The target is a four-helix bundle protein from Gemmatimonas.

Target sequence: MQDPANIQAWHRAIELAVRVHRITRSIRRAEAPGLASQLRRAVGSIPTNIAEGVGQPTAADCARFLSYAISSAFEVESHLVLAEKLGLRLPGIGDAIDETRQVRRMTYGLRQHFVRKAADEKAAAKGKEASRPSDLPPPP

Starting nanobody (VHH), numbered sequentially along the chain: QVQLQESGGGLVQAGGSLRLSCVASGRISSNRTDVWFRQAPGKERKFVAAILDDYTIYAESVKGRFTISRDNAKNTVHLQMNSLKPEDTAVYYCHSYVYKTGPDYWGKGTQVTVSS

Here is the predicted structure of the unmutated complex.
Amino acid sequence: MQDPANIQAWHRAIELAVRVHRITRSIRRAEAPGLASQLRRAVGSIPTNIAEGVGQPTAADCARFLSYAISSAFEVESHLVLAEKLGLRLPGIGDAIDETRQVRRMTYGLRQHFVRKAADEKAAAKGKEASRPSDLPPPP
Amino acid sequence: QVQLQESGGGLVQAGGSLRLSCVASGRISSNRTDVWFRQAPGKERKFVAAILDDYTIYAESVKGRFTISRDNAKNTVHLQMNSLKPEDTAVYYCHSYVYKTGPDYWGKGTQVTVSS
């Protein structure tokens, strides 16, 4: 099942992106130059990388894209925490931080699934290589 | 029960444009996420674009060329496809989903063919 529509992390990441987008509308440029645009870029990358990852032909590539999504989630959390530490009054920011962490955890779980799958694919390929006829002992 | 129906597919030359529409035949929450997917022959179904409220997101392969939009009054989602390439050839599916409260809905798909 590789469709993003069947991936809870992907759906949750879209909802997070909308939530953060709304929060960025309250960020005044003079108070935090560039923060709103950085947040919107980073949060949009989470669902994009999940969707691209689950469409990859190999489990190793799936895991790689999910790692990009996880890195983007850490970036989003860092920007939101910075906004809090700067004293910006942004309604809903605490819930956005919590949801970012939840999306990251769900995405990590999904990534670990593909890491295990990639290891199994590598082991299966190694087993086939070892059984090639050139490796067989001569008949008695 | 909600049914989704895509329209606007067809044959077009590379560089051309098409506009897909997806009409829902029942009530769906205004808090829904609407999504376009596509599936080329022999390949996995892939994400194209999504819209929730005024937030839009696109696959890298279509950014700058495709635009998703929603007309809530007509219960319709559109996909404007410009600068079409042969790689865009696929069956395009619309999908609507409300997070946590589901259900999700799928259209039957519309064929888009882009010739060189």
């Amino acid at each position: 099942m590789q469709d993003p529509a069947n991936i809870q992390a992907w759906h949750r990441a879209i909802e997070l992106a909308v939530r953060v987008h709304r929060i960025t509308r309250s960020i005044r440029r003079a108070e935090a130059p560039g923060l709103a645009s950085q947040l919107r870029r980073a949060v949009g990358s989470i669902p994009t990388n999940i969707a691209e990852g689950v469409g990859q032909p190999t489990a190793a590539d799936c895991a790689r894209f999910l790692s990009y999504a996880i890195s983007s989630a850490f970036e989003v959390e860092s920007h939101l925490v910075l906004a809090e530490k700067l004293g910006l009054r942004l309604p809903g920011i605490g819930d956005a931080i919590d949801e970012t962490r939840q999306v990251r955890r769900m995405t990590y779980g999904l990534r670990q699934h593909f890491v295990r799958k990639a290891a199994d694919e590598k082991a299966a390929a190694k087993g086939k290589e070892a059984s090639r006829p050139s490796d067989l002992p001569p008949p008695p | 029960q909600v049914q989704l129906q895509e329209s606007g597919g067809g044959l077009v030359q590379a560089g051309g444009s098409l506009r897909l529409s997806c009409v829902a035949s029942g009530r769906i929450s205004s808090n829904r996420t609407d999504v376009w997917f596509r599936q080329a022959p022999g390949k996995e179904r892939k994400f194209v674009a999504a819209i929730l409220d005024d937030y839009t997101i696109y696959a890298e392969s279509v950014k700058g060329r495709f635009t998703i939009s929603r007309d809530n009054a007509k219960n319709t989602v559109h996909l404007q496809m410009n600068s079409l390439k042969p790689e865009d050839t696929a069956v395009y599916y619309c999908h609507s989903y409300v997070y946590k409260t589901g259900p999700d809905y799928w259209g039957k798909g519309t064929q888009v063919t882009v010739s060189s």

All structures and outcomes here come from computational prediction, and none has been measured in an assay.

Round 1 makes Tyr99→Lys + Gly102→Glu in the binder's CDR3. The starting design has no reliable placement on the target, so neither old residue has known partners. Predicted binding is improved, and the variant becomes the baseline, the design that further substitutions build on. The nanobody now settles into a defined position, yet neither Lys99 nor Glu102 holds a steady contact, so the contacts do not explain the gain.

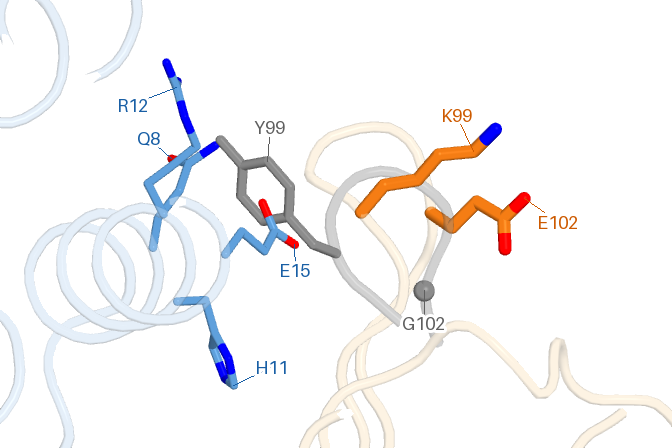
Tyr99→Lys + Gly102→Glu, with old side chains in gray, new ones in orange, and target Gln8, His11, Arg12 and Glu15 in blue. These views use one predicted model apiece and draw its polar contacts as dashes; the text goes by what most predictions agree on, which may be fewer bonds.

Round 2 tries Asp53→Glu + Lys99→Tyr. Asp53 in CDR2 forms a salt bridge with target Arg22, while Lys99 has no lasting partner. The variant ranks worse and is dropped. It cannot be placed with confidence. Since glutamate preserves the charge at 53, the return to tyrosine at 99 is the likelier cause, though the pair does not isolate it.

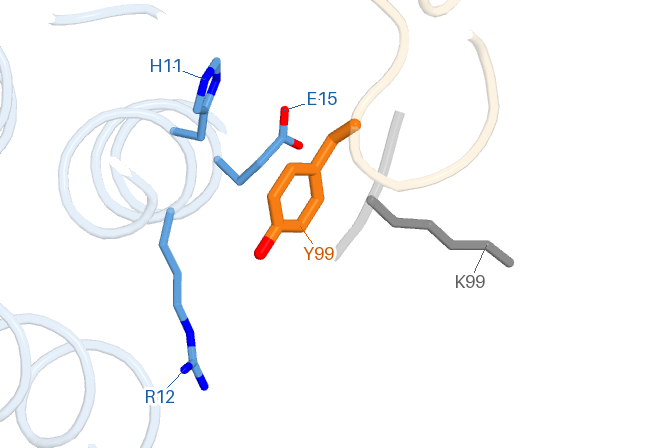
Lys99→Tyr, shown with target His11, Arg12 and Glu15.

Round 3 combines Tyr55→Arg + His95→Phe + Tyr97→His. Tyr55 in CDR2 rests on target Ala17 and Val18; in CDR3, His95 hydrogen-bonds to target His11 and Tyr97 lies against the same histidine. Predicted affinity is much lower, and the baseline stands. No dependable complex emerges. Phenylalanine cannot make the hydrogen bond, and arginine brings charge to a nonpolar patch, so several losses may add up.

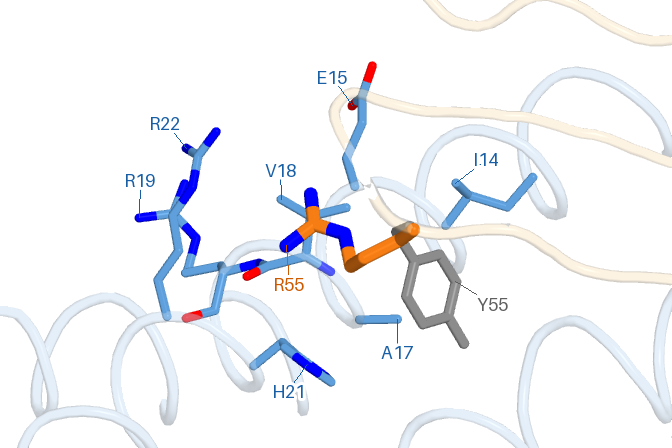
Tyr55→Arg, overlaid on the baseline pose, with target Ala17, Val18, His21 and Arg22.

In round 4, Tyr55→Phe + Tyr97→Leu alters the ring on target Ala17 and Val18 and the ring on target His11. This design ranks far worse and is discarded. Its binding position is uncertain. The missing hydroxyl at 55 could matter, as could trading a flat ring at 97, well shaped to lie against histidine, for a branched side chain.

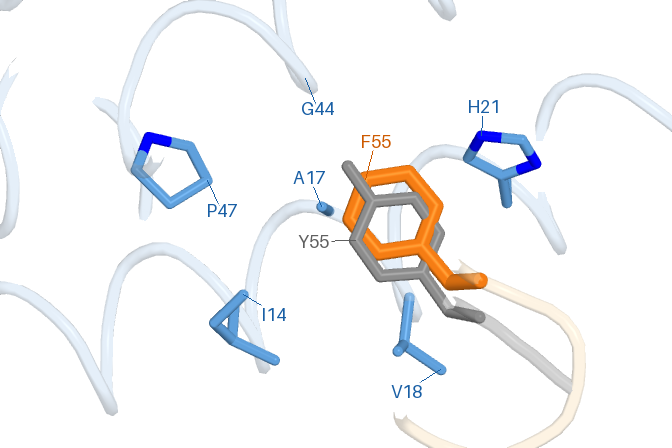
Tyr55→Phe, shown with target Ile14, Ala17, Val18 and His21.

Round 5 introduces Ile57→Met + Ala59→Tyr + Tyr97→Leu. In CDR2, Ile57 sits against target Pro47 and Thr48, and Ala59 only grazes target Glu52; Tyr97 contacts target His11. Predicted binding is sharply reduced, so none of these is kept. There is no trustworthy pose to inspect. A flexible methionine or bulky tyrosine may fit poorly against this second target helix, but losing the ring at 97 could also account for the drop.

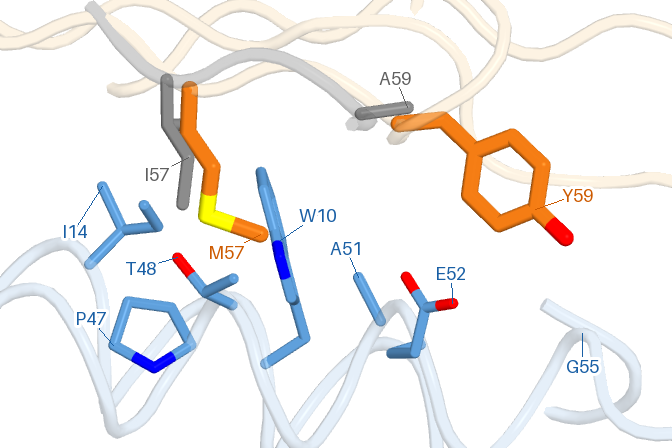
Ile57→Met + Ala59→Tyr, shown with target Pro47, Thr48, Ala51 and Glu52.

Round 6 changes CDR2 with Leu52→Trp + Tyr55→Asn. Leu52 nestles among target Ile14, Glu15 and Val18, next to Tyr55 on target Ala17 and Val18. The variant is predicted to bind far more weakly and is set aside. It has no settled placement. Tryptophan may be too large for leucine's space, while the small, polar asparagine would probably leave nonpolar helix surface uncovered.

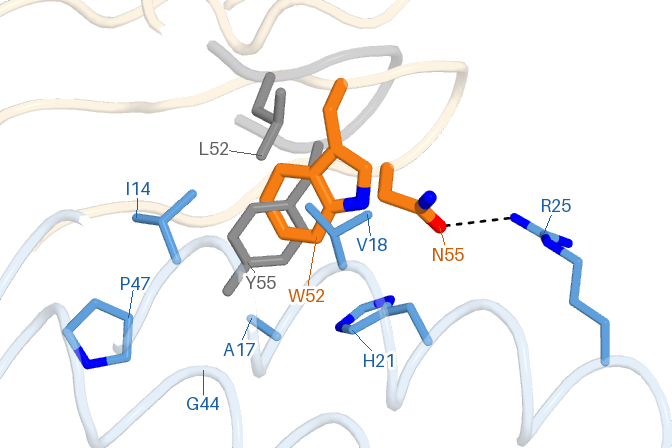
Leu52→Trp + Tyr55→Asn, shown with target Ile14, Ala17, Val18 and His21.

Round 7 tests Tyr97→Leu + Lys100→Gln, at CDR3 residues that touch target His11 and Gln8, respectively. The result is far inferior by the score, and the baseline is retained. New contacts cannot be assigned reliably. Every variant carrying Leu97 has fallen steeply, which casts suspicion on that substitution, although it always comes with others.

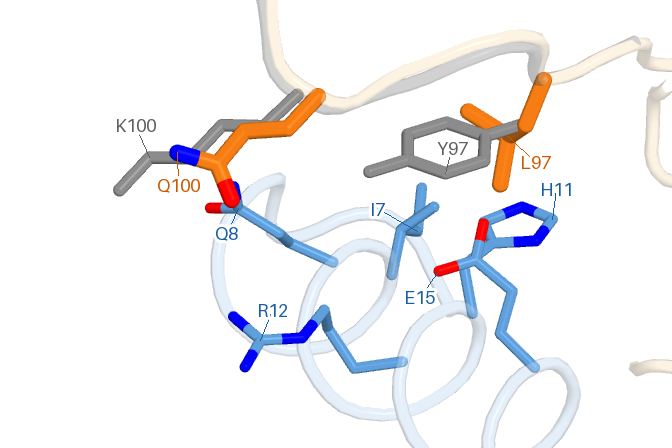
Tyr97→Leu + Lys100→Gln, overlaid on the baseline pose, with target Ile7, Gln8, His11 and Arg12.

Round 8 pairs Tyr55→Phe + Tyr97→Ser, again replacing the tyrosine on target Ala17 and Val18 and the one on target His11. Predicted affinity is lower, and the pair is not carried forward. The pose is again unresolved. Serine is probably too short to cover the histidine as tyrosine does. The loss is milder than in round 4, which differs only in having leucine at 97, so size alone does not explain this position.

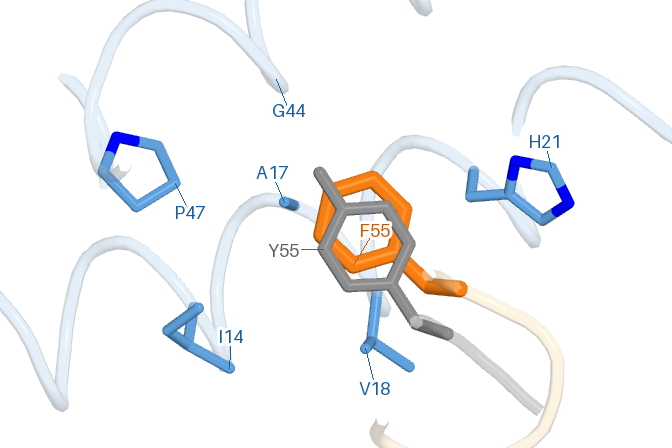
Tyr55→Phe, shown with target Ala17, Val18, His21 and Pro47.

Round 9 makes Leu52→Ile + Tyr55→Phe, where the old side chains together cover target Ile14, Glu15, Ala17 and Val18. The design ranks far worse and is rejected. Although both substitutions are conservative, the nanobody loses its defined position. Isoleucine branches closer to the backbone than leucine, and phenylalanine lacks tyrosine's hydroxyl, so this patch may depend on exact shape or a polar tip as well as hydrophobicity.

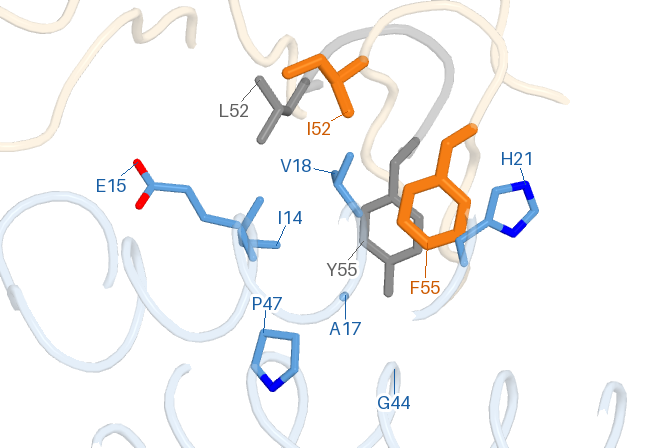
Leu52→Ile + Tyr55→Phe, shown with target Ile14, Glu15, Ala17 and Val18.

Round 10 brings in Thr33→Val + Asp53→Arg. Thr33 in CDR1 leans on target His11 and Ile14, and Asp53 pairs with target Arg22. Predicted binding is greatly reduced, leaving the baseline in place. No reliable arrangement is found. Arginine at 53 would turn an attraction into a repulsion, a plausible cause, though the loss of threonine's hydroxyl may contribute.

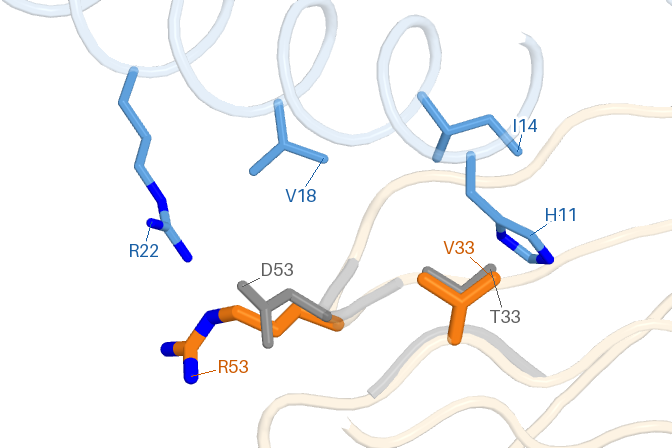
Thr33→Val + Asp53→Arg, overlaid on the baseline pose, with target His11, Ile14, Val18 and Arg22.

Round 11 applies Leu52→Ile + Tyr55→Arg + Tyr97→Phe to the two CDR2 residues around target Val18 and the CDR3 ring on target His11. The variant is predicted to bind much more weakly and is not kept. Its contacts are too uncertain to read. Arg55 would put positive charge near a target stretch that already carries Arg19 and Arg22, which may be unfavorable. Whether Phe97 would be tolerated alone remains open.

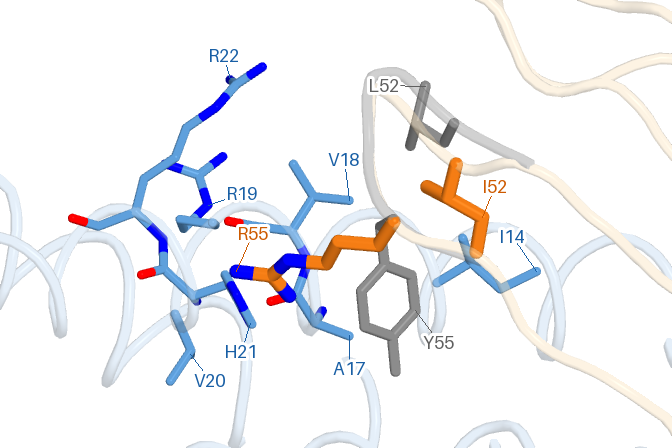
Leu52→Ile + Tyr55→Arg, overlaid on the baseline pose, with target Ile14, Val18, Arg19 and Arg22.

In round 12, Asp53→Ala + Tyr97→Ile replaces the binder's partners for target Arg22 and His11. Predicted affinity is far lower, and the baseline holds. The complex is poorly defined. Alanine cannot form a salt bridge and isoleucine offers no aromatic face, so either substitution could be responsible.

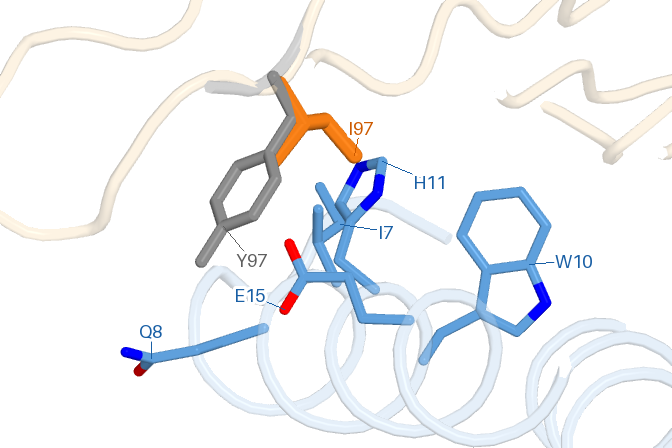
Tyr97→Ile, overlaid on the baseline pose, with target Ile7, Trp10 and His11.

Round 13 tries Ser30→Asp + Asp53→Glu. Ser30 in CDR1 has no consistent target contact, and Asp53 makes the salt bridge to target Arg22. The design ranks better and becomes the baseline. Glu53 keeps the bridge, while Asp30 finds no steady partner. The longer acid may reach the arginine more comfortably, or the added negative charge may suit the target's basic residues from a distance. This also supports the inference that Tyr99 is the problem in round 2.

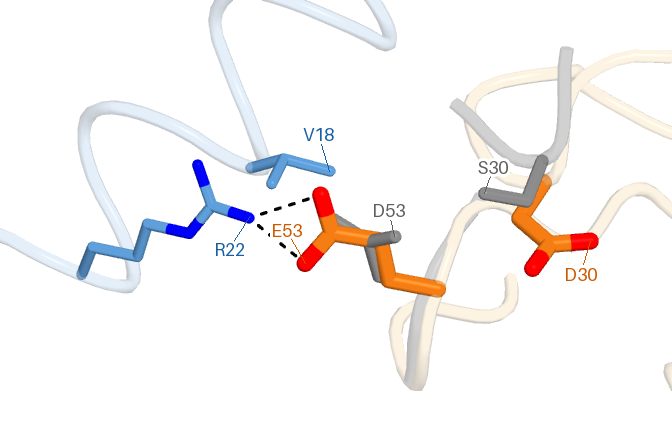
Ser30→Asp + Asp53→Glu, shown with target Val18 and Arg22.

Round 14 alters CDR3 with Val98→Pro + Pro103→Glu + Asp104→Ser. Val98 just brushes target Glu15, and the other two have no stable contact. Predicted binding is greatly improved, and all three enter the baseline. Pro98 and Glu103 make no steady contact, and Ser104 only skims target Ile7. The larger changes lie elsewhere: framework Phe37 now meets target Trp10, and binder Lys99 lies against target Glu15, although this brings it near the like charge of target Arg19. Binder Lys100 loses its contact with target Gln8. Moving a proline probably reshapes the loop and lets other residues seat better, but no single substitution can take the credit.

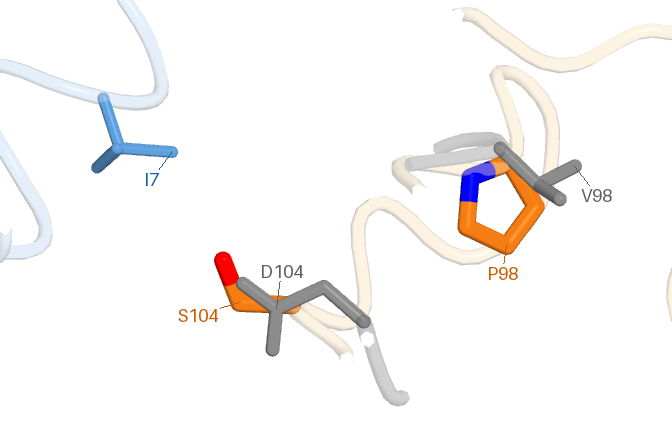
Val98→Pro + Asp104→Ser, shown with target Ile7.

Round 15 makes Ile57→Pro + Tyr97→His. In this baseline, Ile57 rests on target Pro47, and Tyr97 spans target Ile7 and His11. The variant ranks far worse and is dropped. Pro57 makes only a glancing contact with target Ile14, and His97 keeps target His11 but loses Ile7. Binder Thr33 also parts from target Ile14 and binder Phe37 from target Trp10, while binder Lys99 is no longer near target Arg19. Proline may distort the CDR2 backbone and the smaller ring may cover too little, loosening the interface beyond the two sites.

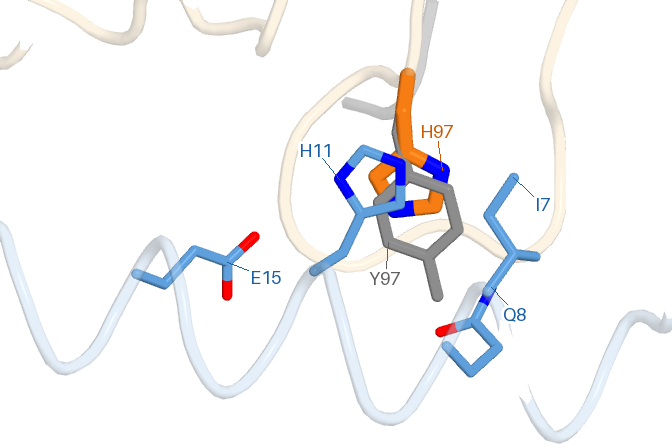
Tyr97→His, shown with target Ile7, Gln8, His11 and Glu15.

The best design is the one from round 14, carrying Ser30→Asp + Asp53→Glu + Val98→Pro + Tyr99→Lys + Gly102→Glu + Pro103→Glu + Asp104→Ser. It ranks far better than the start, and its interface is predicted with confidence.

Final sequence: QVQLQESGGGLVQAGGSLRLSCVASGRISDNRTDVWFRQAPGKERKFVAAILEDYTIYAESVKGRFTISRDNAKNTVHLQMNSLKPEDTAVYYCHSYPKKTEESYWGKGTQVTVSS

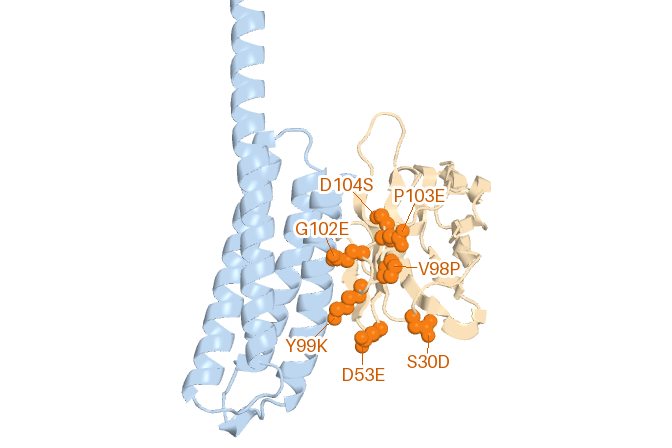
The whole final complex, with the target in pale blue, the binder in pale orange, and side chains that differ from the start as orange spheres.

The predictions favor a binder that covers the target helix from Ile7 to Arg22 with closely fitting nonpolar and aromatic side chains. In CDR2, that means leucine at 52 on target Ile14, Glu15 and Val18, tyrosine at 55 on target Ala17, Val18 and His21, and isoleucine at 57 reaching across to target Pro47. Binder Thr33, His95 and Tyr97 surround target His11, with His95 supplying a hydrogen bond. Binder Val35, Phe37, Phe47 and Ala50 enclose target Trp10, though no round varies them.

Around this core, the predictions favor complementary charges: an acid at 53 for target Arg22, lysine at 99 beside target Glu15, and glutamate at 102. In the final complex, Glu102 forms a salt bridge with target Arg12 and a hydrogen bond with target Gln8, despite lying near target Glu15. The gains come from rounds that preserve the core and mostly change loop residues with little direct contact. The substitutions to avoid are those that remove or reverse the charge at 53, or replace Leu52, Tyr55, Ile57 or Tyr97, even conservatively. Each is tested only in combination, so its individual cost to predicted binding remains an inference.